Engineer: The starting design is a nanobody against a metallopeptidase family protein from unclassified Bacillota.

Target sequence, possibly a single domain: MKIDEFSDYVVYVSEKEIPPILLRDLNMGIHVSPKRLEDNEEKDYYIMGEYIQDELGNQVVLYYGSFQYFLEDEPLNIWHKEIMDTIKHELIHHIEAMAGQEDLSFQEDIEVLNRKKSKQKKSRN

Starting nanobody: QVQLQESGGGLVQPGGSLRLSCAASGTSIRRNAMGWYRQAPGKERELVASINNLGIANYAESVEGRFTISRDNVKNTLYLQMNSLKPEDTAMYYCRDYSYDSWGQGTQVTVSS

Computed backbone of the complex, before any changes:
């Protein structure tokens, strides 16, 4: 899947497959980064998506480079499933953050949970 | 390489209007989250307006109702329409593409009587 096709499918999912109530207060939306994002603590683990809260607001980022590395030549139905699963995973963090915003001390102990995939690419694995 | 080029800044009287443009190259901005920031002398850079991958806009309270963010996918250009300009809108205005974490060089807006 090319990045433009990936991005169009993310928009399709956001508009057609996700109940609007789950996107409430996700003011930056769900967007696509071209990066392949390696996990800082676990080598050869790549981050597929992130839920981010900052001064810009609330957003979900999908890392296309990580999807491409993990999925390679997999059929489109596998790409579509992984995109949807990653979005749902990151939206759980959004829902939890909205539900728990009244207990800020509890939230300080919770790291942002990222959907992670690990794959060693190359025949010598 | 993603490059962003701002234009349309200038000197305008209070109550006037300007339209800022941000021409993008090296990416299609059609589905990118993008934004306009500003920085006045001696102040931190602040978000003015953003547009997400669905085309939904958000605005700082200080500009809501006066400024409109939009994009033209054919021209691959982000716009900021600024109406009812005030002296406190005087700043350097920057375009940002969040997908590539890219910034333009800025365009100066000066609102002075």
């Amino acid at each position: 899947m090319k990045i433009d096709e990936f991005s169009d499918y993310v928009v399709y999912v956001s508009e057609k497959e996700i109940p609007p109530i789950l996107l409430r207060d996700l003011n930056m939306g769900i967007h696509v980064s071209p990066k392949r994002l390696e996990d800082n603590e676990e080598k050869d683990y790549y981050i597929m998506g992130e839920y981010i809260q900052d001064e810009l607001g609330n957003q979900v980022v999908l890392y296309y480079g990580s999807f491409q590395y993990f999925l390679e030549d997999e059929p489109l139905n596998i790409w579509h499933k992984e995109i949807m699963d990653t979005i749902k995973h990151e939206l759980i963090h959004h829902i939890e953050a909205m539900a728990g915003q009244e207990d800020l001390s509890f939230q300080e102990d919770i790291e942002v949970l990222n959907r992670k995939k690990s794959k060693q690419k190359k025949s010598r694995n | 390489q993603v490059q962003l080029q701002e234009s349309g800044g200038g000197l305008v009287q209070p109550g006037g209007s300007l339209r800022l443009s941000c021409a993008a190259s090296g990416t299609s901005i059609r589905r990118n989250a993008m934004g306009w920031y500003r920085q006045a002398p001696g102040k931190e850079r602040e978000l003015v307006a953003s547009i997400n991958n669905l085309g939904i806009a958000n605005y700082a309270e200080s500009v809501e109702g006066r400024f409109t963010i939009s994009r033209d996918n054919v021209k691959n250009t982000l716009y900021l329409q600024m109406n009812s300009l005030k002296p406190e809108d005087t700043a350097m205005y920057y375009c940002r593409d969040y997908s590539y974490d890219s910034w333009g060089q800025g365009t100066q807006v000066t609102v002075s009587s």

How does it sit?

Analyst: Every structure and binding effect here is computed rather than measured, and may be mistaken. Numbering is sequential along each chain, not an antibody scheme.

The binder's CDR1 arginines R30 and R31 form salt bridges with the target's helical D8. In CDR2, L54 lies against target V11, S14 and E15, while N52 and N53 hydrogen-bond to the backbone of target N27 and I30. In CDR3, Y98 touches target M28 and L56, S99 bonds to the backbone of target V32, and Y100 rests on target P34. Framework Y37 and L47 also meet target L56.

Engineer: Is N58Y expected to increase affinity?

Analyst: No, little change is expected. This CDR2 asparagine only grazes the target's loop residue N27. Tyrosine makes fuller contact, but apparently too little to matter. The starting design remains the template, the running best on which each candidate is built.

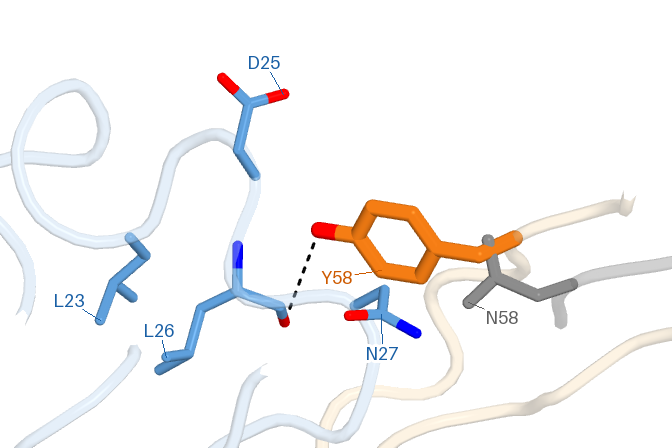
N58Y near target L23, D25, L26 and N27, with the old side chain gray, the new one orange and target residues blue. These views use one predicted model apiece and draw its polar contacts as dashes; the description keeps to bonds found in a majority of the models.

Engineer: How would you tag L54W, R96L and Y100M together: better, worse or tie?

Analyst: Better, as predicted, and this becomes the template. Tryptophan keeps target V11 and S14, gives up E15, reaches L23, G29 and I30, and hydrogen-bonds to S14. The binder's L96 loses arginine's faint touch on target L56, and M100 takes over on P34. Its S99 now bonds to target H31 instead of V32. The indole's broader coverage may help, but no mutation is isolated.

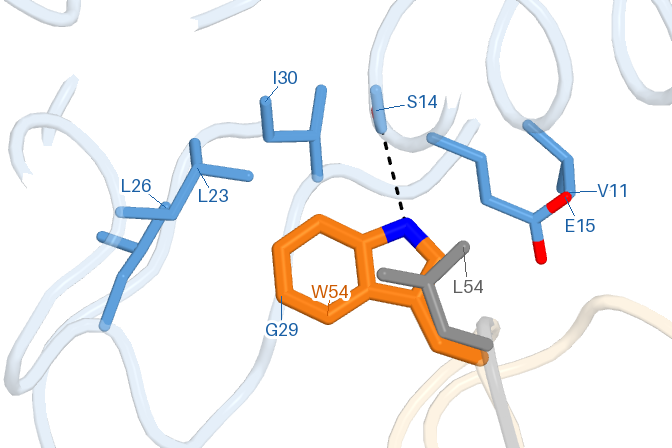
L54W among target V11, S14, E15, L23, G29 and I30.

Engineer: Following R30Y, W54V, N58Y and Y98V, how does the binder compare with the template?

Analyst: It is predicted to bind better, so all four carry forward. Y30 gives up the salt bridge to target D8, V54 touches just V11 and E15, Y58 stays on N27, and V98 keeps M28 but leaves L56. Elsewhere, the binder's Y37 gains a bond to the backbone of target L56 and its A33 reaches M28, while N52 loses its backbone bond. The smaller side chains may let the binder settle differently, though the credit belongs to the set.

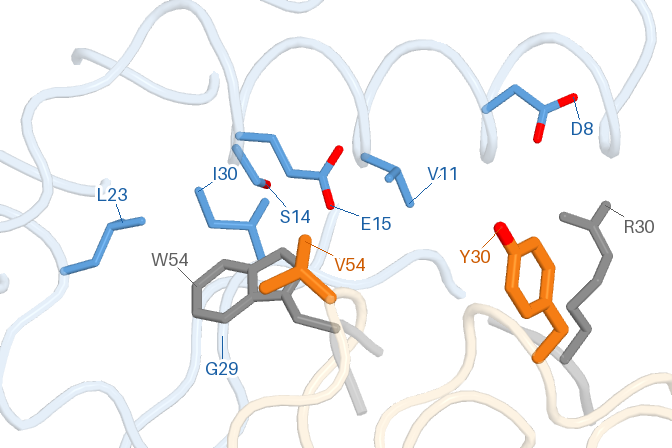
W54V and R30Y with target D8, V11, S14, E15, L23 and I30.

Engineer: Is V98Y bad news for binding?

Analyst: Yes, predicted binding suffers badly, and the template stays. Valine sits against target M28, while the tyrosine candidate has no reliable placement. Earlier designs accommodate tyrosine here, so its fit probably depends on the surrounding residues.

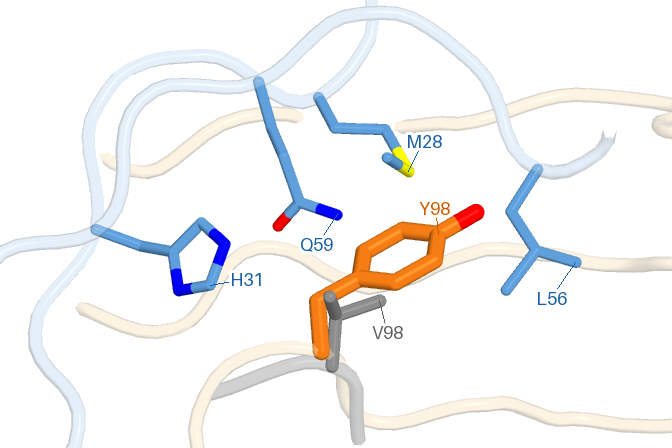
V98Y beside target M28, H31, L56 and Q59.

Engineer: Does combining N53M, V54R, V98Y and M100W improve or worsen binding?

Analyst: It worsens predicted binding, so none is kept. R54 adds a salt bridge to target E15, Y98 reaches M28 and L56, and W100 stays on P34. M53 spreads over target S7, V10, V11, H31 and V32, but cannot make asparagine's hydrogen bonds to S14 and the I30 backbone. The binder's Y37 also loses its backbone bond. Those losses plausibly outweigh the added contacts.

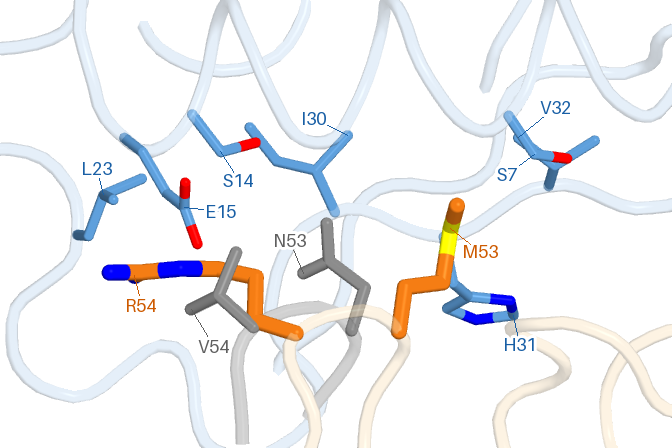
N53M and V54R near target S7, S14, E15, I30, H31 and V32.

Engineer: Should L96R raise affinity?

Analyst: Yes, an increase is expected, making this the template. Leucine now rests against target L56, and the restored arginine only brushes it. The binder's L47 gains contact with target M28 and its S99 with H31. However, its N52 eases off M28, its D101 loses a salt bridge to target K35, and its E44 approaches the like-charged target E55. These mixed changes don't explain the gain.

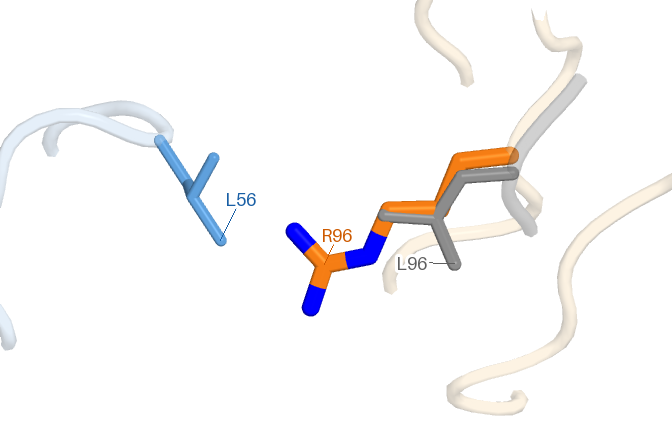
L96R next to target L56.

Engineer: Better, worse or tie for N52F, V54W and V98Y?

Analyst: A predicted tie, leaving the template unchanged. F52 turns glancing contacts into fuller ones along target N27, M28 and G29. W54 leaves V11 and covers S14, E15, L23 and I30, while Y98 touches M28 and H31. The binder's A33 and L47 both lose target M28, so the rings seem to exchange one set of contacts for another. Tyrosine at 98 is tolerated in this company.

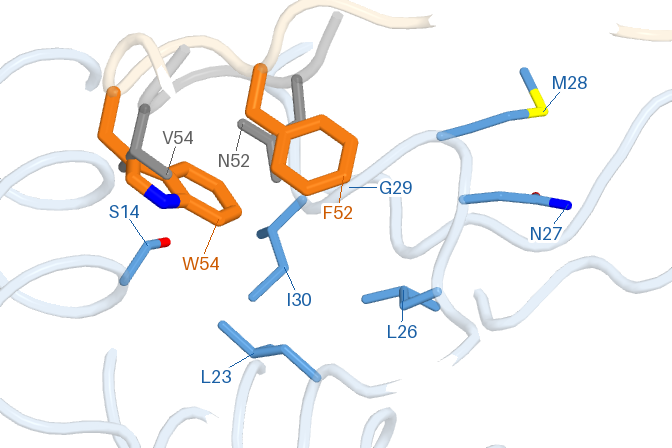
V54W and N52F with target S14, L23, N27, M28, G29 and I30.

Engineer: How does the binder compare with the template after S99F?

Analyst: It is predicted to bind far worse. The serine nestles against target H31, on a strand, and hydrogen-bonds to it. Phenylalanine has no hydroxyl and is much larger, so lost bonding or crowding could be responsible. No dependable pose emerges to distinguish them, and serine stays.

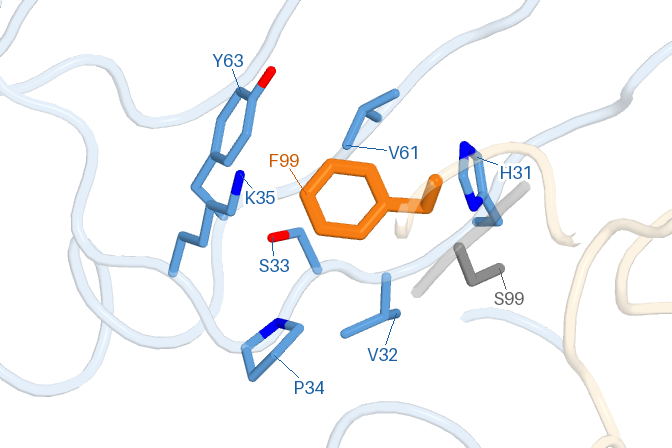
S99F near target H31, V32, S33, P34 and K35.

Engineer: Are V54L, Y58N, V98F and M100Y bad news together?

Analyst: Yes, predicted binding falls sharply, and they are dropped. The template's residues touch target V11 and E15, N27, M28 and P34, respectively, but this candidate's position is uncertain. Three mutations restore starting residues and the fourth returns a ring to 98, so the set may largely undo the earlier gains.

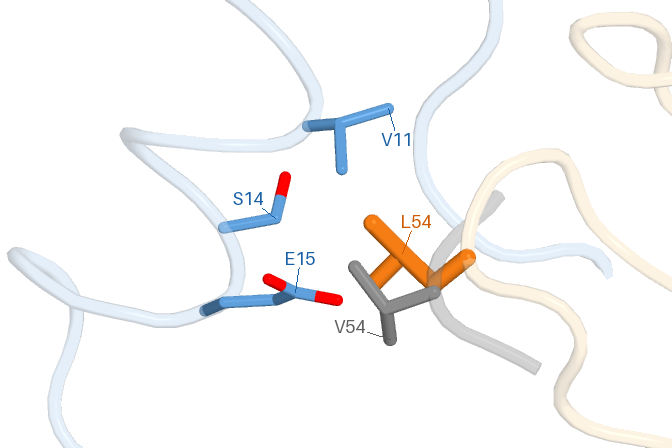
V54L beside target V11, S14 and E15.

Engineer: Do R31Y, S50E, Y58Q and D101Y improve or worsen binding?

Analyst: They worsen it greatly in the prediction, with no trustworthy pose, so the template stands. R31Y removes the charge that pairs with target D8. S50E puts a longer, charged side chain where serine bonds to the backbone of target N27 and touches M28. Either could be costly. The other mutations alter a contact with target N27 and a marginal one with K35.

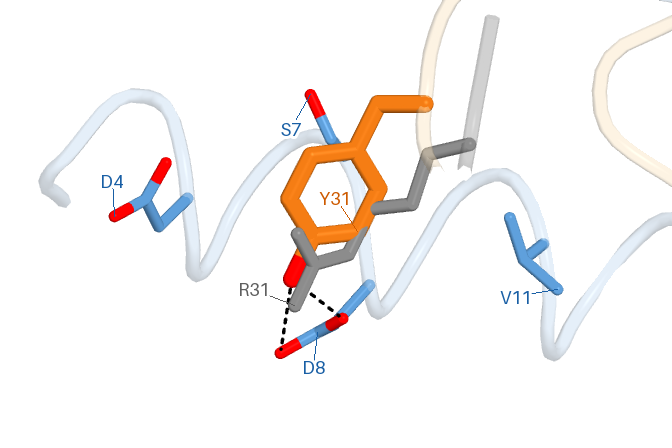
R31Y facing target D4, S7, D8 and V11.

Engineer: Is higher affinity expected from R31H, S50G, V54D and Y58H?

Analyst: No, a large decrease is expected, and none carries forward. New contacts can't be read reliably. Histidine at 31 is shorter and mostly neutral, a poor partner for target D8, and glycine removes the binder's hydroxyl at 50. Aspartate at 54 could be repelled by target E15, while H58 alters the N27 contact. Their separate effects are unknown.

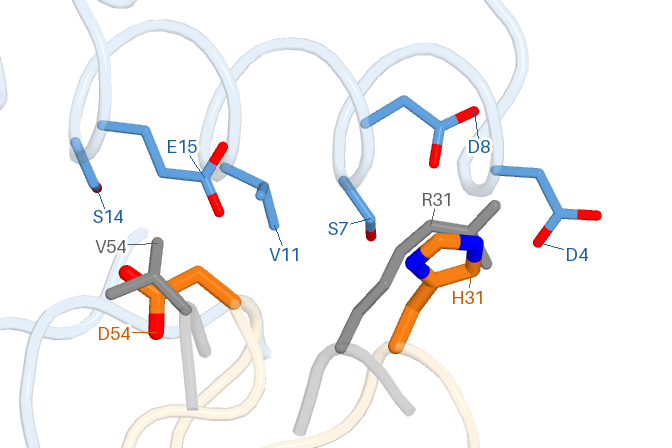
R31H and V54D along target D4, S7, D8, V11, S14 and E15.

Engineer: Which tag fits R96K, V98I, S99N and D101N?

Analyst: Worse, by a wide predicted margin, so the template holds. The binder's R96 and D101 only skim the target, whereas V98 and S99 sit against its M28 and H31. Slightly enlarging those two might disturb a close fit, but without a credible pose that remains a guess.

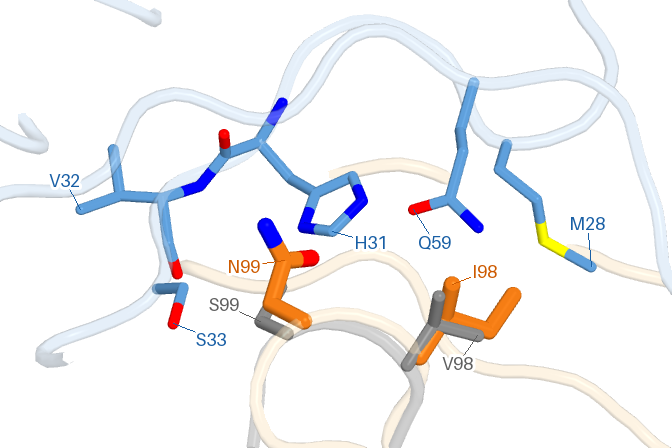
S99N and V98I, overlaid on the template's pose, near target M28, H31, V32, S33 and Q59.

Engineer: With R31F, Y58E, V98Y and S99T, where does the binder stand against the template?

Analyst: Its predicted binding is far weaker and its placement unresolved, so the set is discarded. Phenylalanine cannot form the salt bridge to target D8, glutamate replaces the ring on N27, and tyrosine adds bulk by M28. Threonine keeps a hydroxyl but adds a branch beside target H31. Any of these could contribute.

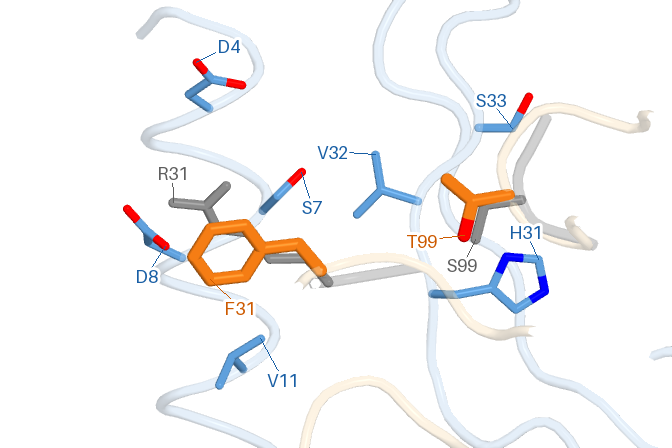
R31F and S99T, overlaid on the template's pose, near target D8, V11, H31 and V32.

Engineer: Is V98Y alone bad news now that the template has R96?

Analyst: Yes, predicted binding again drops steeply. Valine's contact with target M28 gives way to an uncertain pose, so valine stays. The lone substitution fares poorly with either leucine or arginine at 96.

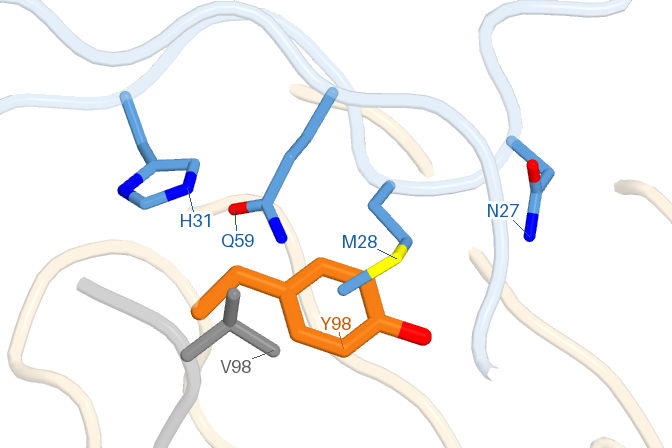
V98Y beside target N27, M28, H31 and Q59.

Engineer: Do S50R, N52M, Y58L and S99Y help or hurt?

Analyst: They are predicted to hurt considerably, and the template remains. Both serines, which bond to the target's N27 backbone and H31, become bulky residues. The other mutations change contacts along the target's N27 to G29 loop. No pose is convincing, though the result resembles that of S99F alone.

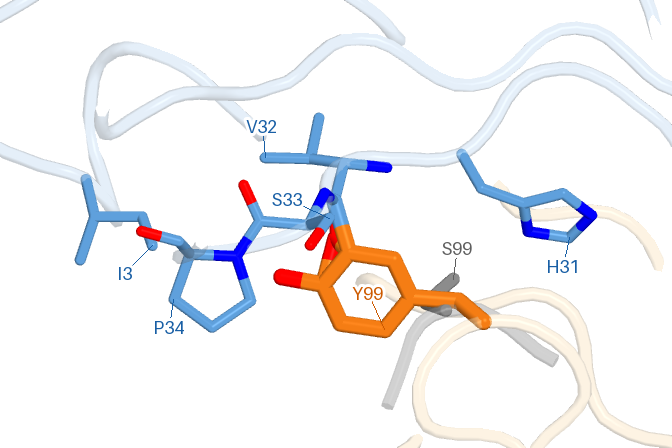
S99Y near target H31, V32, S33 and P34.

Engineer: Should V54W, V98Y and S99F increase affinity?

Analyst: No, a large decrease is expected, with no settled placement, so the template is kept. Rings replace small binder residues touching target V11 and E15, M28, and H31. The first two mutations are tolerated alongside N52F, while S99F is harmful alone, making it the leading suspect.

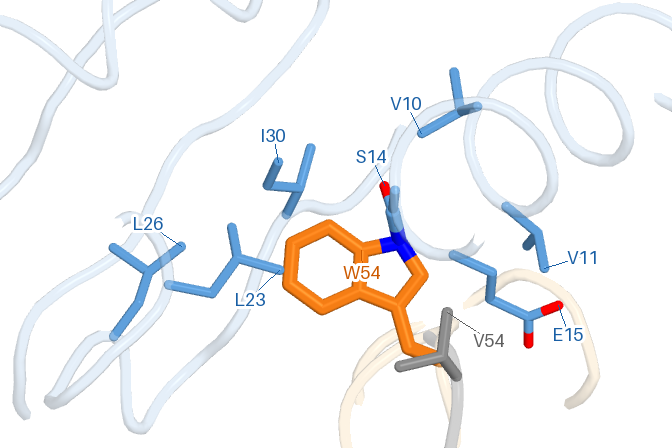
V54W among target V11, S14, E15, L23 and I30.

Engineer: Which design is best overall?

Analyst: The template produced by L96R. It differs from the start by R30Y, L54V, N58Y, Y98V and Y100M, and is predicted to bind far better, with a confidently modelled interface.

Final sequence: QVQLQESGGGLVQPGGSLRLSCAASGTSIYRNAMGWYRQAPGKERELVASINNVGIAYYAESVEGRFTISRDNVKNTLYLQMNSLKPEDTAMYYCRDVSMDSWGQGTQVTVSS

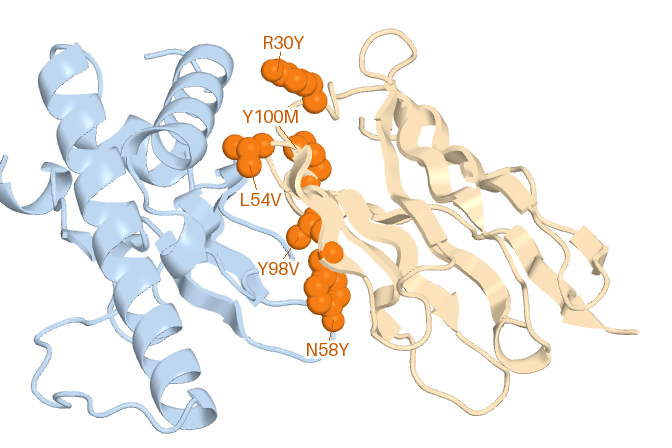
The final complex, with the target pale blue, the binder pale orange and side chains that differ from the start as orange spheres.

Engineer: What does this target want from a binder?

Analyst: The predictions favor arginine at binder position 31 to pair with target D8, and small polar residues at 50, 53 and 99 to bond with the target's N27 backbone, S14 and I30, and H31. They favor compact valine at 98 against target M28, with framework Y37 holding L56. Arginine is preferred to leucine at 96, for unclear reasons. Binder position 54 accepts hydrophobic side chains of different sizes against the target's helix, while Y58 and M100 cover target N27 and P34 without an individually demonstrated benefit.

The clearest things to avoid are phenylalanine at 99 and tyrosine at 98 introduced on its own. Replacing R31, S50 or N53 also looks risky, though that evidence comes only from combined mutations.